Scientist: The target is a ferritin/DPS domain-containing protein from Pseudomonadota: MSKIQVLKTLHATLKSFTFEMQKYHWMIKGKGFYELHKAFEGLYNWGFEQEDEIAERLLIIGDKPLLNLTEVMQLNQINVLPENELTEANMINNLKNSFDVFLNLARQGLELCENDVGTDSLLSDFIADVEKQAWMLKAYLA

The starting antibody Fv, numbered sequentially along each chain, is: VH: QVQLVQSGAEVRKPGASVKVSCKASGDDFILYRYSWVRQAPGQGLEWMGGIILIVDTTNYAQAFQGRVTITANESTSTAYMELSSLRSEDTAIYYCARQENQQILNDYWGAGTLVTVSS VL: DIQMTQSPSTLSASIGDRVTITCRASEGITYNLAWYQQKPGKAPKLLIYKYDILDSGAPSRFSGSGSGTDFTLTISSLQPDDFATYYCQQYLFFIWTFGGGTKLEIK

Colleague: All structures here are predicted, and changes in binding come from a calculation on those structures rather than from measurement.

Scientist: The first replacement is heavy R33->T, in CDR-H1. What does it do?

Colleague: The arginine hydrogen-bonds to both the side chain and backbone of target Q74. The design ranks worse. Threonine only grazes Q74, probably being too short to make those bonds.

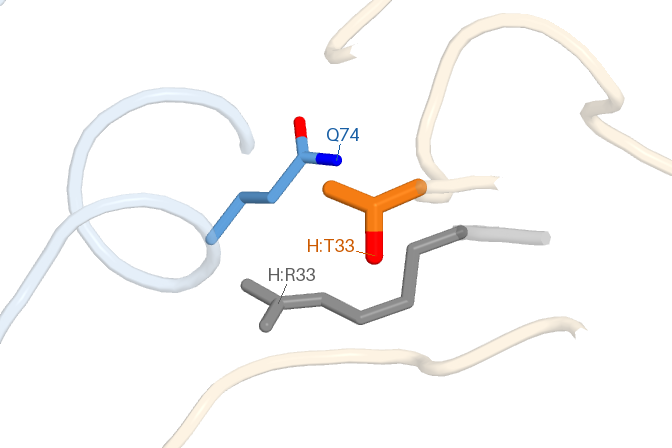
Heavy R33->T beside target Q74, with the old side chain gray, the new one orange and target residues blue. Each close-up shows one of several predicted models, with close polar atoms joined by dashes; the description keeps to bonds found in a majority of the models.

Scientist: What about light L92->Q, in CDR-L3?

Colleague: The leucine only brushes target Q77. The ranking is essentially unchanged, so the leucine stays. Glutamine lies at the fringe of target Q77 and N104, apparently too peripheral for its polar group to matter.

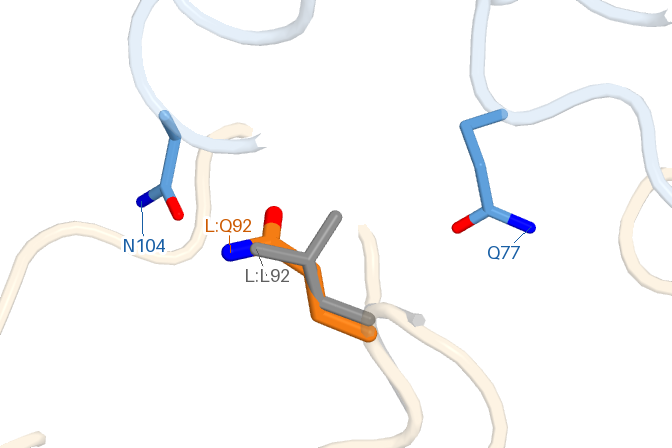
Light L92->Q with target Q77 and N104.

Scientist: Suppose we pair heavy N101->Q / light L92->S?

Colleague: Heavy N101, in CDR-H3, makes slight contact with target M73 and Q74, as light L92 does with Q77. The calculation strongly disfavors this design. Both new residues remain marginal, but heavy Q103 trades its hydrogen bonds to the target backbone at I78 and V80 for bonds at N76 and Q77. That suggests a disturbed loop, though neither replacement can be singled out.

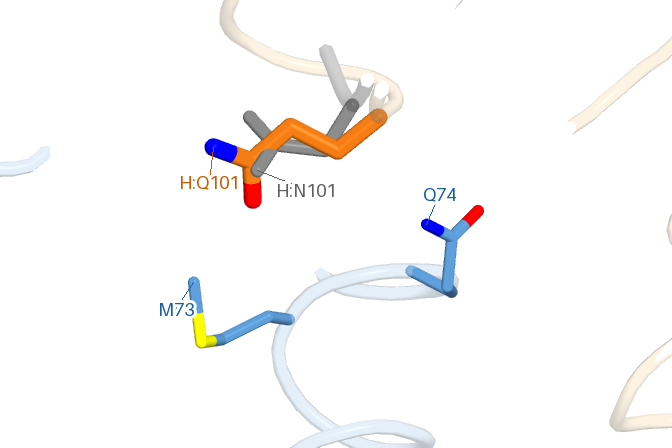
Heavy N101->Q with target M73 and Q74.

Scientist: How does heavy T57->R / light Y31->F fare?

Colleague: Heavy T57, in CDR-H2, rests against target Q5. Light Y31, in CDR-L1, hydrogen-bonds to the backbone of target Q77 and N79 and lies against I78, N79 and N97. The pair ranks about level and is not kept. Arginine contacts target M1 and Q5 and bonds to T9, while phenylalanine covers Q77 through N79 but has no hydroxyl for bonding. A gain may offset a loss.

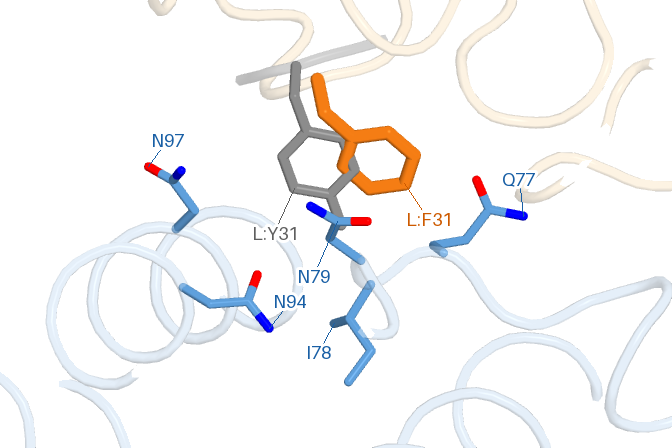
Light Y31->F among target Q77, I78, N79, N94 and N97.

Scientist: And heavy R33->V / light Y31->F?

Colleague: These replace the arginine bonded to target Q74 and the tyrosine bonded to the loop around N79. The design ranks far lower, and the prediction cannot place the antibody reliably. Neither new side chain can hydrogen-bond, so losing both anchors together is a plausible cause.

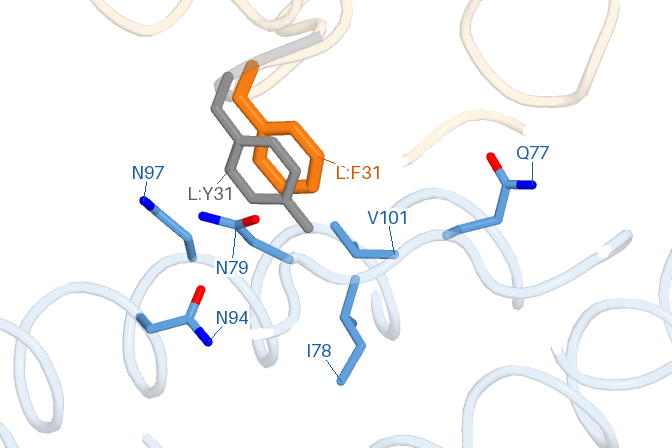
Light Y31->F near target Q77, I78, N79, N97 and V101.

Scientist: What happens with heavy R33->N alone?

Colleague: Again the starting point is arginine's hold on the side chain and backbone of target Q74. The calculation disfavors the replacement. Asparagine still bonds to the side chain but misses the backbone, so polarity without arginine's reach or charge seems insufficient.

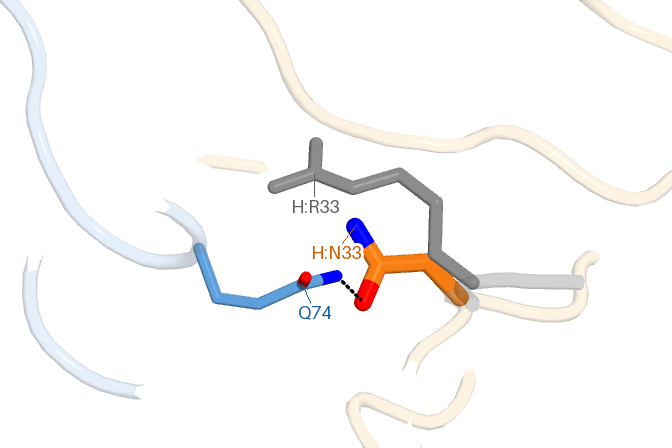
Heavy R33->N with target Q74.

Scientist: Nearby in CDR-H1, what of heavy L31->H?

Colleague: The leucine bonds to target Q74 through its own backbone. This design ranks lower. Histidine keeps that bond and adds contact with target T70, while heavy Q103 loses its bond to the backbone of target V80. The ring may fit less comfortably, but the contacts give no clear cause.

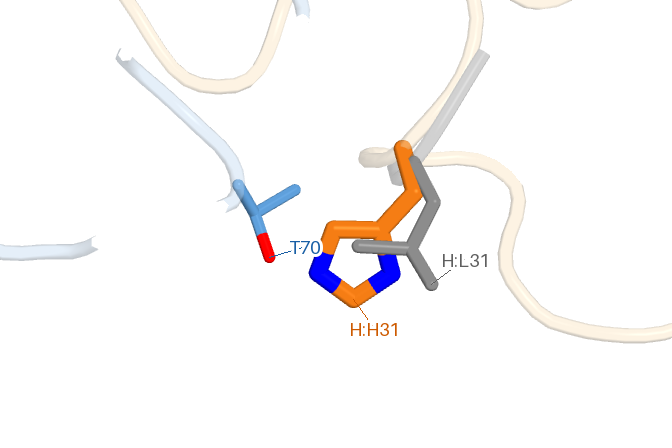
Heavy L31->H with target T70.

Scientist: Next comes light Y31->F / light I95->P. How does it compare?

Colleague: The tyrosine bonds to the backbone of target Q77 and N79, whereas light I95, in CDR-L3, has no consistent target contact. The pair ranks far worse, with no dependable binding geometry. Proline restricts the backbone and could reshape CDR-L3, but it is not tested apart from the loss of the hydroxyl.

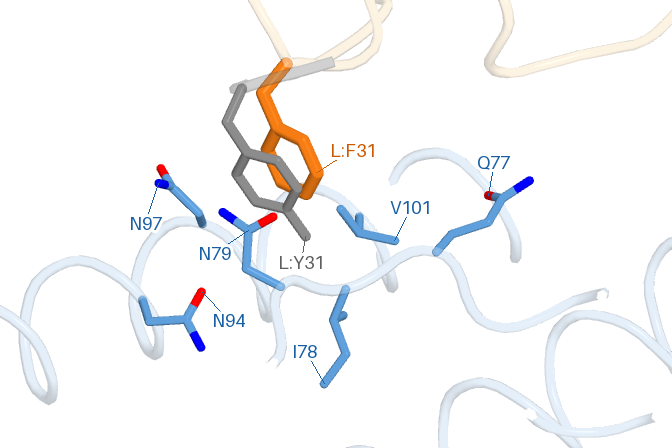
Light Y31->F with target Q77, I78, N79 and N97.

Scientist: What does the calculation make of heavy R33->S?

Colleague: Serine takes over from the arginine that bonds to target Q74, and the design ranks worse. It scarcely reaches Q74. As with threonine and asparagine, heavy Q103 also loses its bond to the backbone of target V80 and gains one at N76, hinting that the arginine helps position the wider interface.

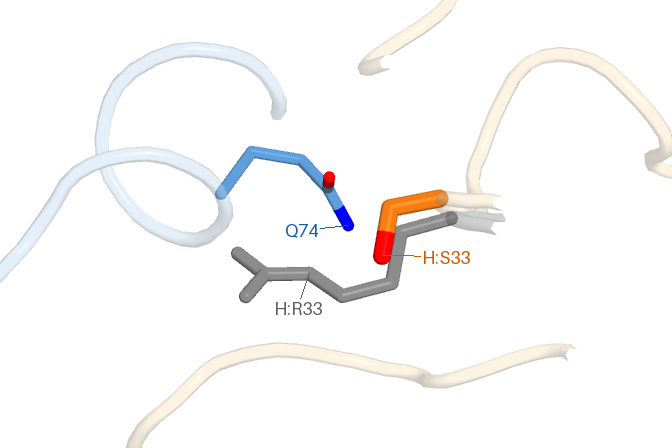
Heavy R33->S with target Q74.

Scientist: Then there is heavy Q103->W / light F93->T.

Colleague: Heavy Q103, in CDR-H3, bonds to the backbone of target I78 and V80. Light F93, in CDR-L3, nestles among target M1, Q77, V101, N104 and L105, and its backbone bonds to Q77. This design is heavily disfavored, and its placement on the target is uncertain. Tryptophan cannot reproduce glutamine's amide bonding, and threonine cannot fill a ring's space. Either could be responsible.

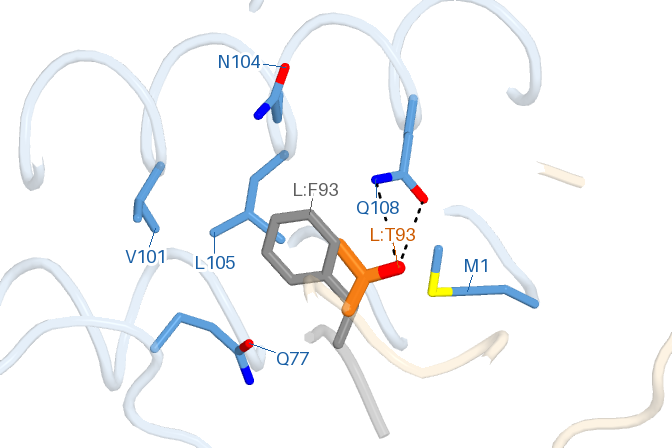
Light F93->T among target M1, Q77, V101, N104, L105 and Q108.

Scientist: And light F93->Y by itself?

Colleague: The phenylalanine occupies that partly hydrophobic patch around target M1, V101 and L105. Tyrosine ranks higher, making this the best design so far. Its ring contacts target M1, Q77 and L105, and it hydrogen-bonds to N104 and the backbone of L105. The likely benefit is a polar tip added to a ring that already fits. Elsewhere, light Y31 gains a bond to target N97 and heavy R33 loses its bonds to Q74, so those bonds may not be arginine's whole contribution.

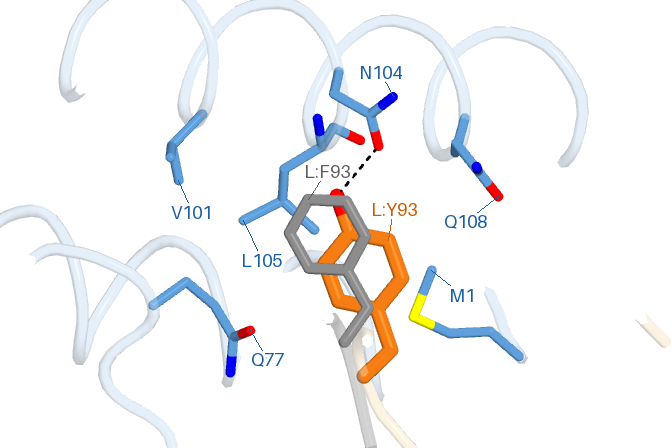
Light F93->Y among target M1, Q77, V101, N104, L105 and Q108.

Scientist: With light Y93 carried forward, what does heavy L31->M do?

Colleague: The leucine now touches target T70 as well as bonding to Q74 through its backbone. The design ranks below the best design so far. Methionine keeps both interactions and contacts elsewhere shift in both directions, leaving the drop unexplained.

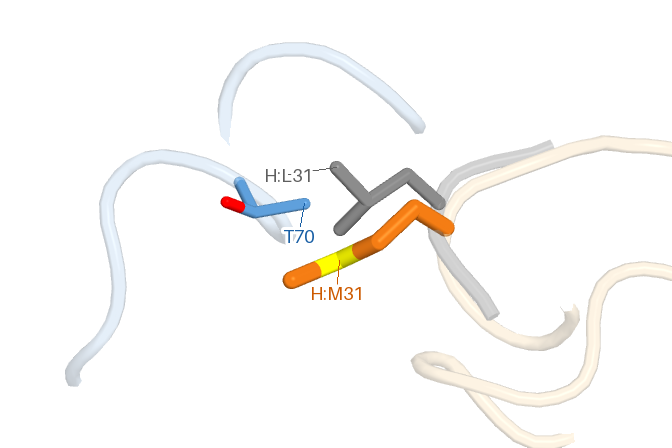
Heavy L31->M with target T70.

Scientist: In CDR-H2, how about heavy I54->R / heavy V55->T?

Colleague: The isoleucine lies across target T70, E71 and Q74, and the valine against E71 and L75, all on a helix. The pair ranks much lower. Arginine bonds to T70 and still touches E71 but leaves Q74, while threonine keeps valine's partners. Light Y93 also loses its bond to target N104. This surface may prefer nonpolar cover despite the acidic E71, though the two effects cannot be separated.

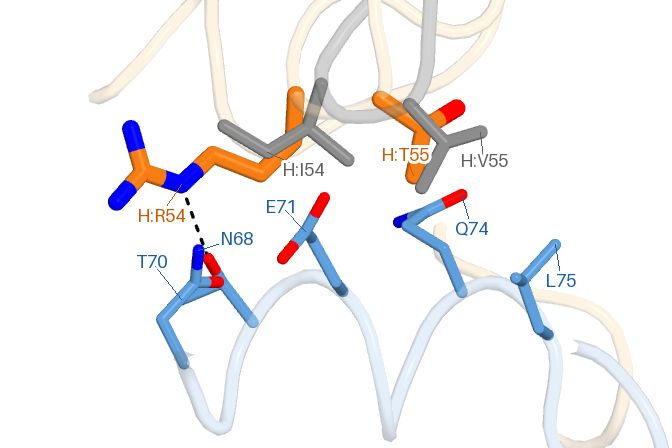
Heavy I54->R / heavy V55->T with target N68, T70, E71, Q74 and L75.

Scientist: What about just heavy V55->S?

Colleague: Valine sits against target E71 and L75, and replacing it is disfavored. The smaller, polar serine hardly meets either, which points to lost hydrophobic packing.

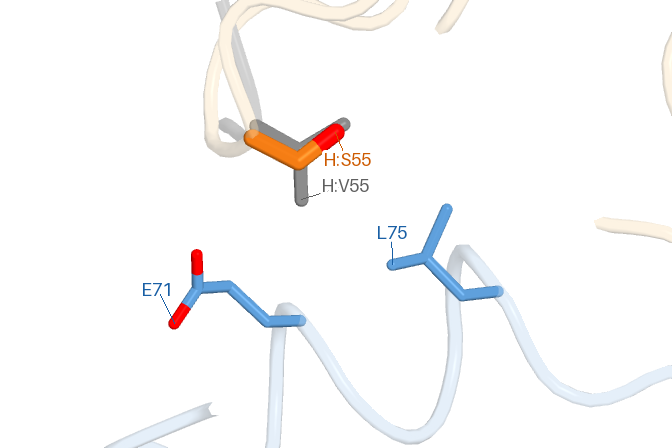
Heavy V55->S with target E71 and L75.

Scientist: Where does light Y31->Q / light F94->L land?

Colleague: In the best design so far, light Y31 bonds to target N97 and D100, and light F94, in CDR-L3, contacts target M1, Q5 and L75. The pair ranks better and is carried forward. Glutamine bonds to target N79, and leucine keeps M1 and L75. Heavy T57 now meets target Q5, and the backbone of heavy T58 bonds to it. Light E27 takes over from light Y93 in bonding to target N104. Smaller side chains may let neighboring loops settle closer, but the credit belongs to the pair.

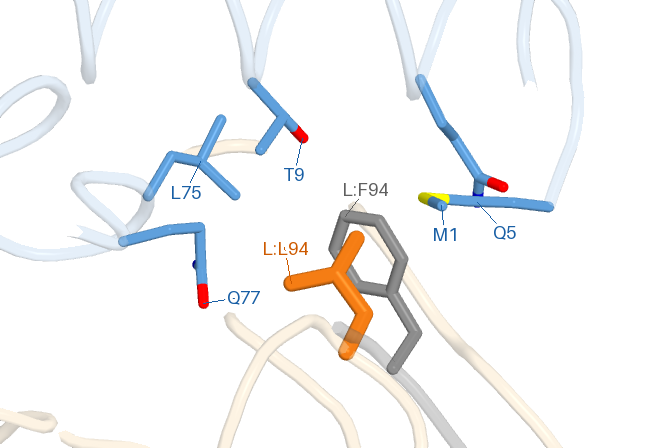
Light F94->L with target M1, Q5, T9, L75 and Q77.

Scientist: On that background, what does heavy L31->I give?

Colleague: Here the leucine contributes its backbone bond to target Q74. The design ranks about the same, so leucine is retained. Isoleucine preserves the bond and touches target T70, while heavy R33 loses its packing against Q74. A branched hydrophobic side chain of the same size seems tolerated.

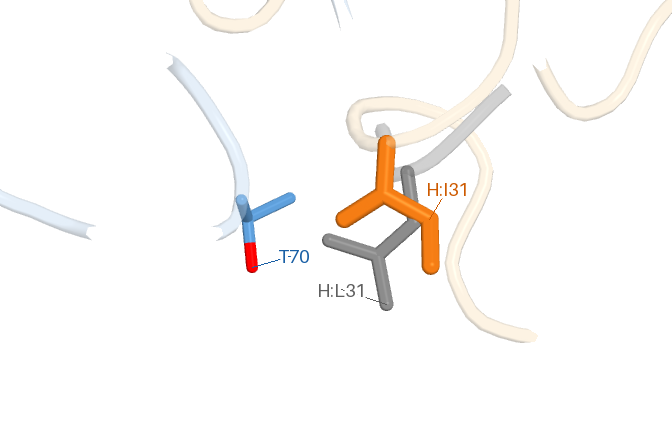
Heavy L31->I with target T70.

Scientist: And heavy N101->Q / heavy Q102->S, in CDR-H3?

Colleague: The asparagine skims target M73 and Q74, and the glutamine hydrogen-bonds to target Q77. The design ranks far worse, and no reliable arrangement of the complex emerges. Serine may be too short to reach Q77. Both pairs containing heavy N101->Q fare badly, so the asparagine might support the loop's shape, but it is never changed alone.

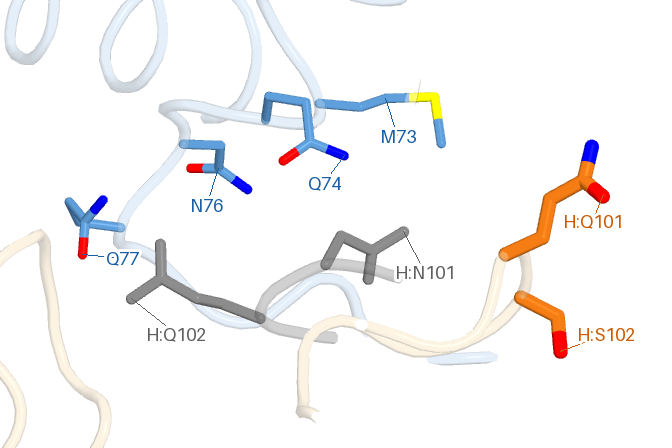
Heavy N101->Q / heavy Q102->S, laid onto the earlier design's pose, with target M73, Q74, N76 and Q77.

Scientist: Which design is best overall?

Colleague: It carries light Y31->Q / light F93->Y / light F94->L, with the heavy chain unchanged. It ranks far higher than the start, and its interface is predicted with confidence. Its sequence is: VH: QVQLVQSGAEVRKPGASVKVSCKASGDDFILYRYSWVRQAPGQGLEWMGGIILIVDTTNYAQAFQGRVTITANESTSTAYMELSSLRSEDTAIYYCARQENQQILNDYWGAGTLVTVSS VL: DIQMTQSPSTLSASIGDRVTITCRASEGITQNLAWYQQKPGKAPKLLIYKYDILDSGAPSRFSGSGSGTDFTLTISSLQPDDFATYYCQQYLYLIWTFGGGTKLEIK

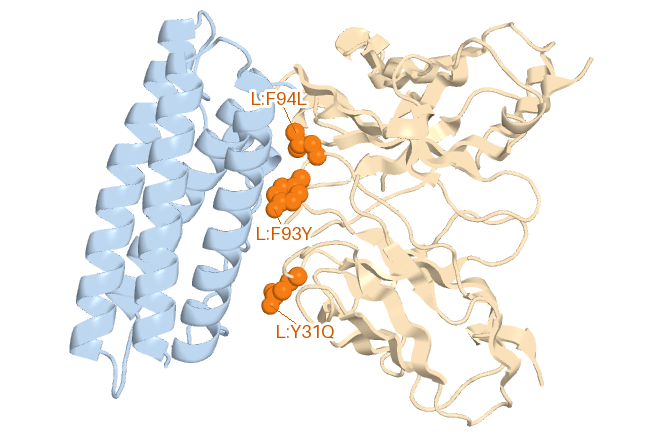
The whole final complex, with the target pale blue, the binder pale orange and the side chains that differ from the start as orange spheres.

Scientist: So what does this target want from a binder?

Colleague: The predictions favor a heavy chain that surrounds target Q74, with arginine at heavy 33 and backbone bonds from heavy L31 and E100. Leucine or isoleucine suits heavy 31. Branched hydrophobic residues at heavy 52, 54 and 55 cover the helix from target T70 to L75. The target loop from Q77 to V80 is met by polar partners: heavy Q102 and Q103, and light Q31 and K50.

At light 93 they favor tyrosine, whose ring ends up against target Q77, V101, N104 and L105. Leucine at light 94, covering target M1 and L75, is favored in combination with glutamine at light 31.

They disfavor shortening heavy R33, serine at heavy 55, and histidine or methionine at heavy 31. On the weaker evidence of paired replacements, they also argue against making heavy 54 charged, altering heavy 101 through 103, removing the ring at light 93 or putting proline at light 95.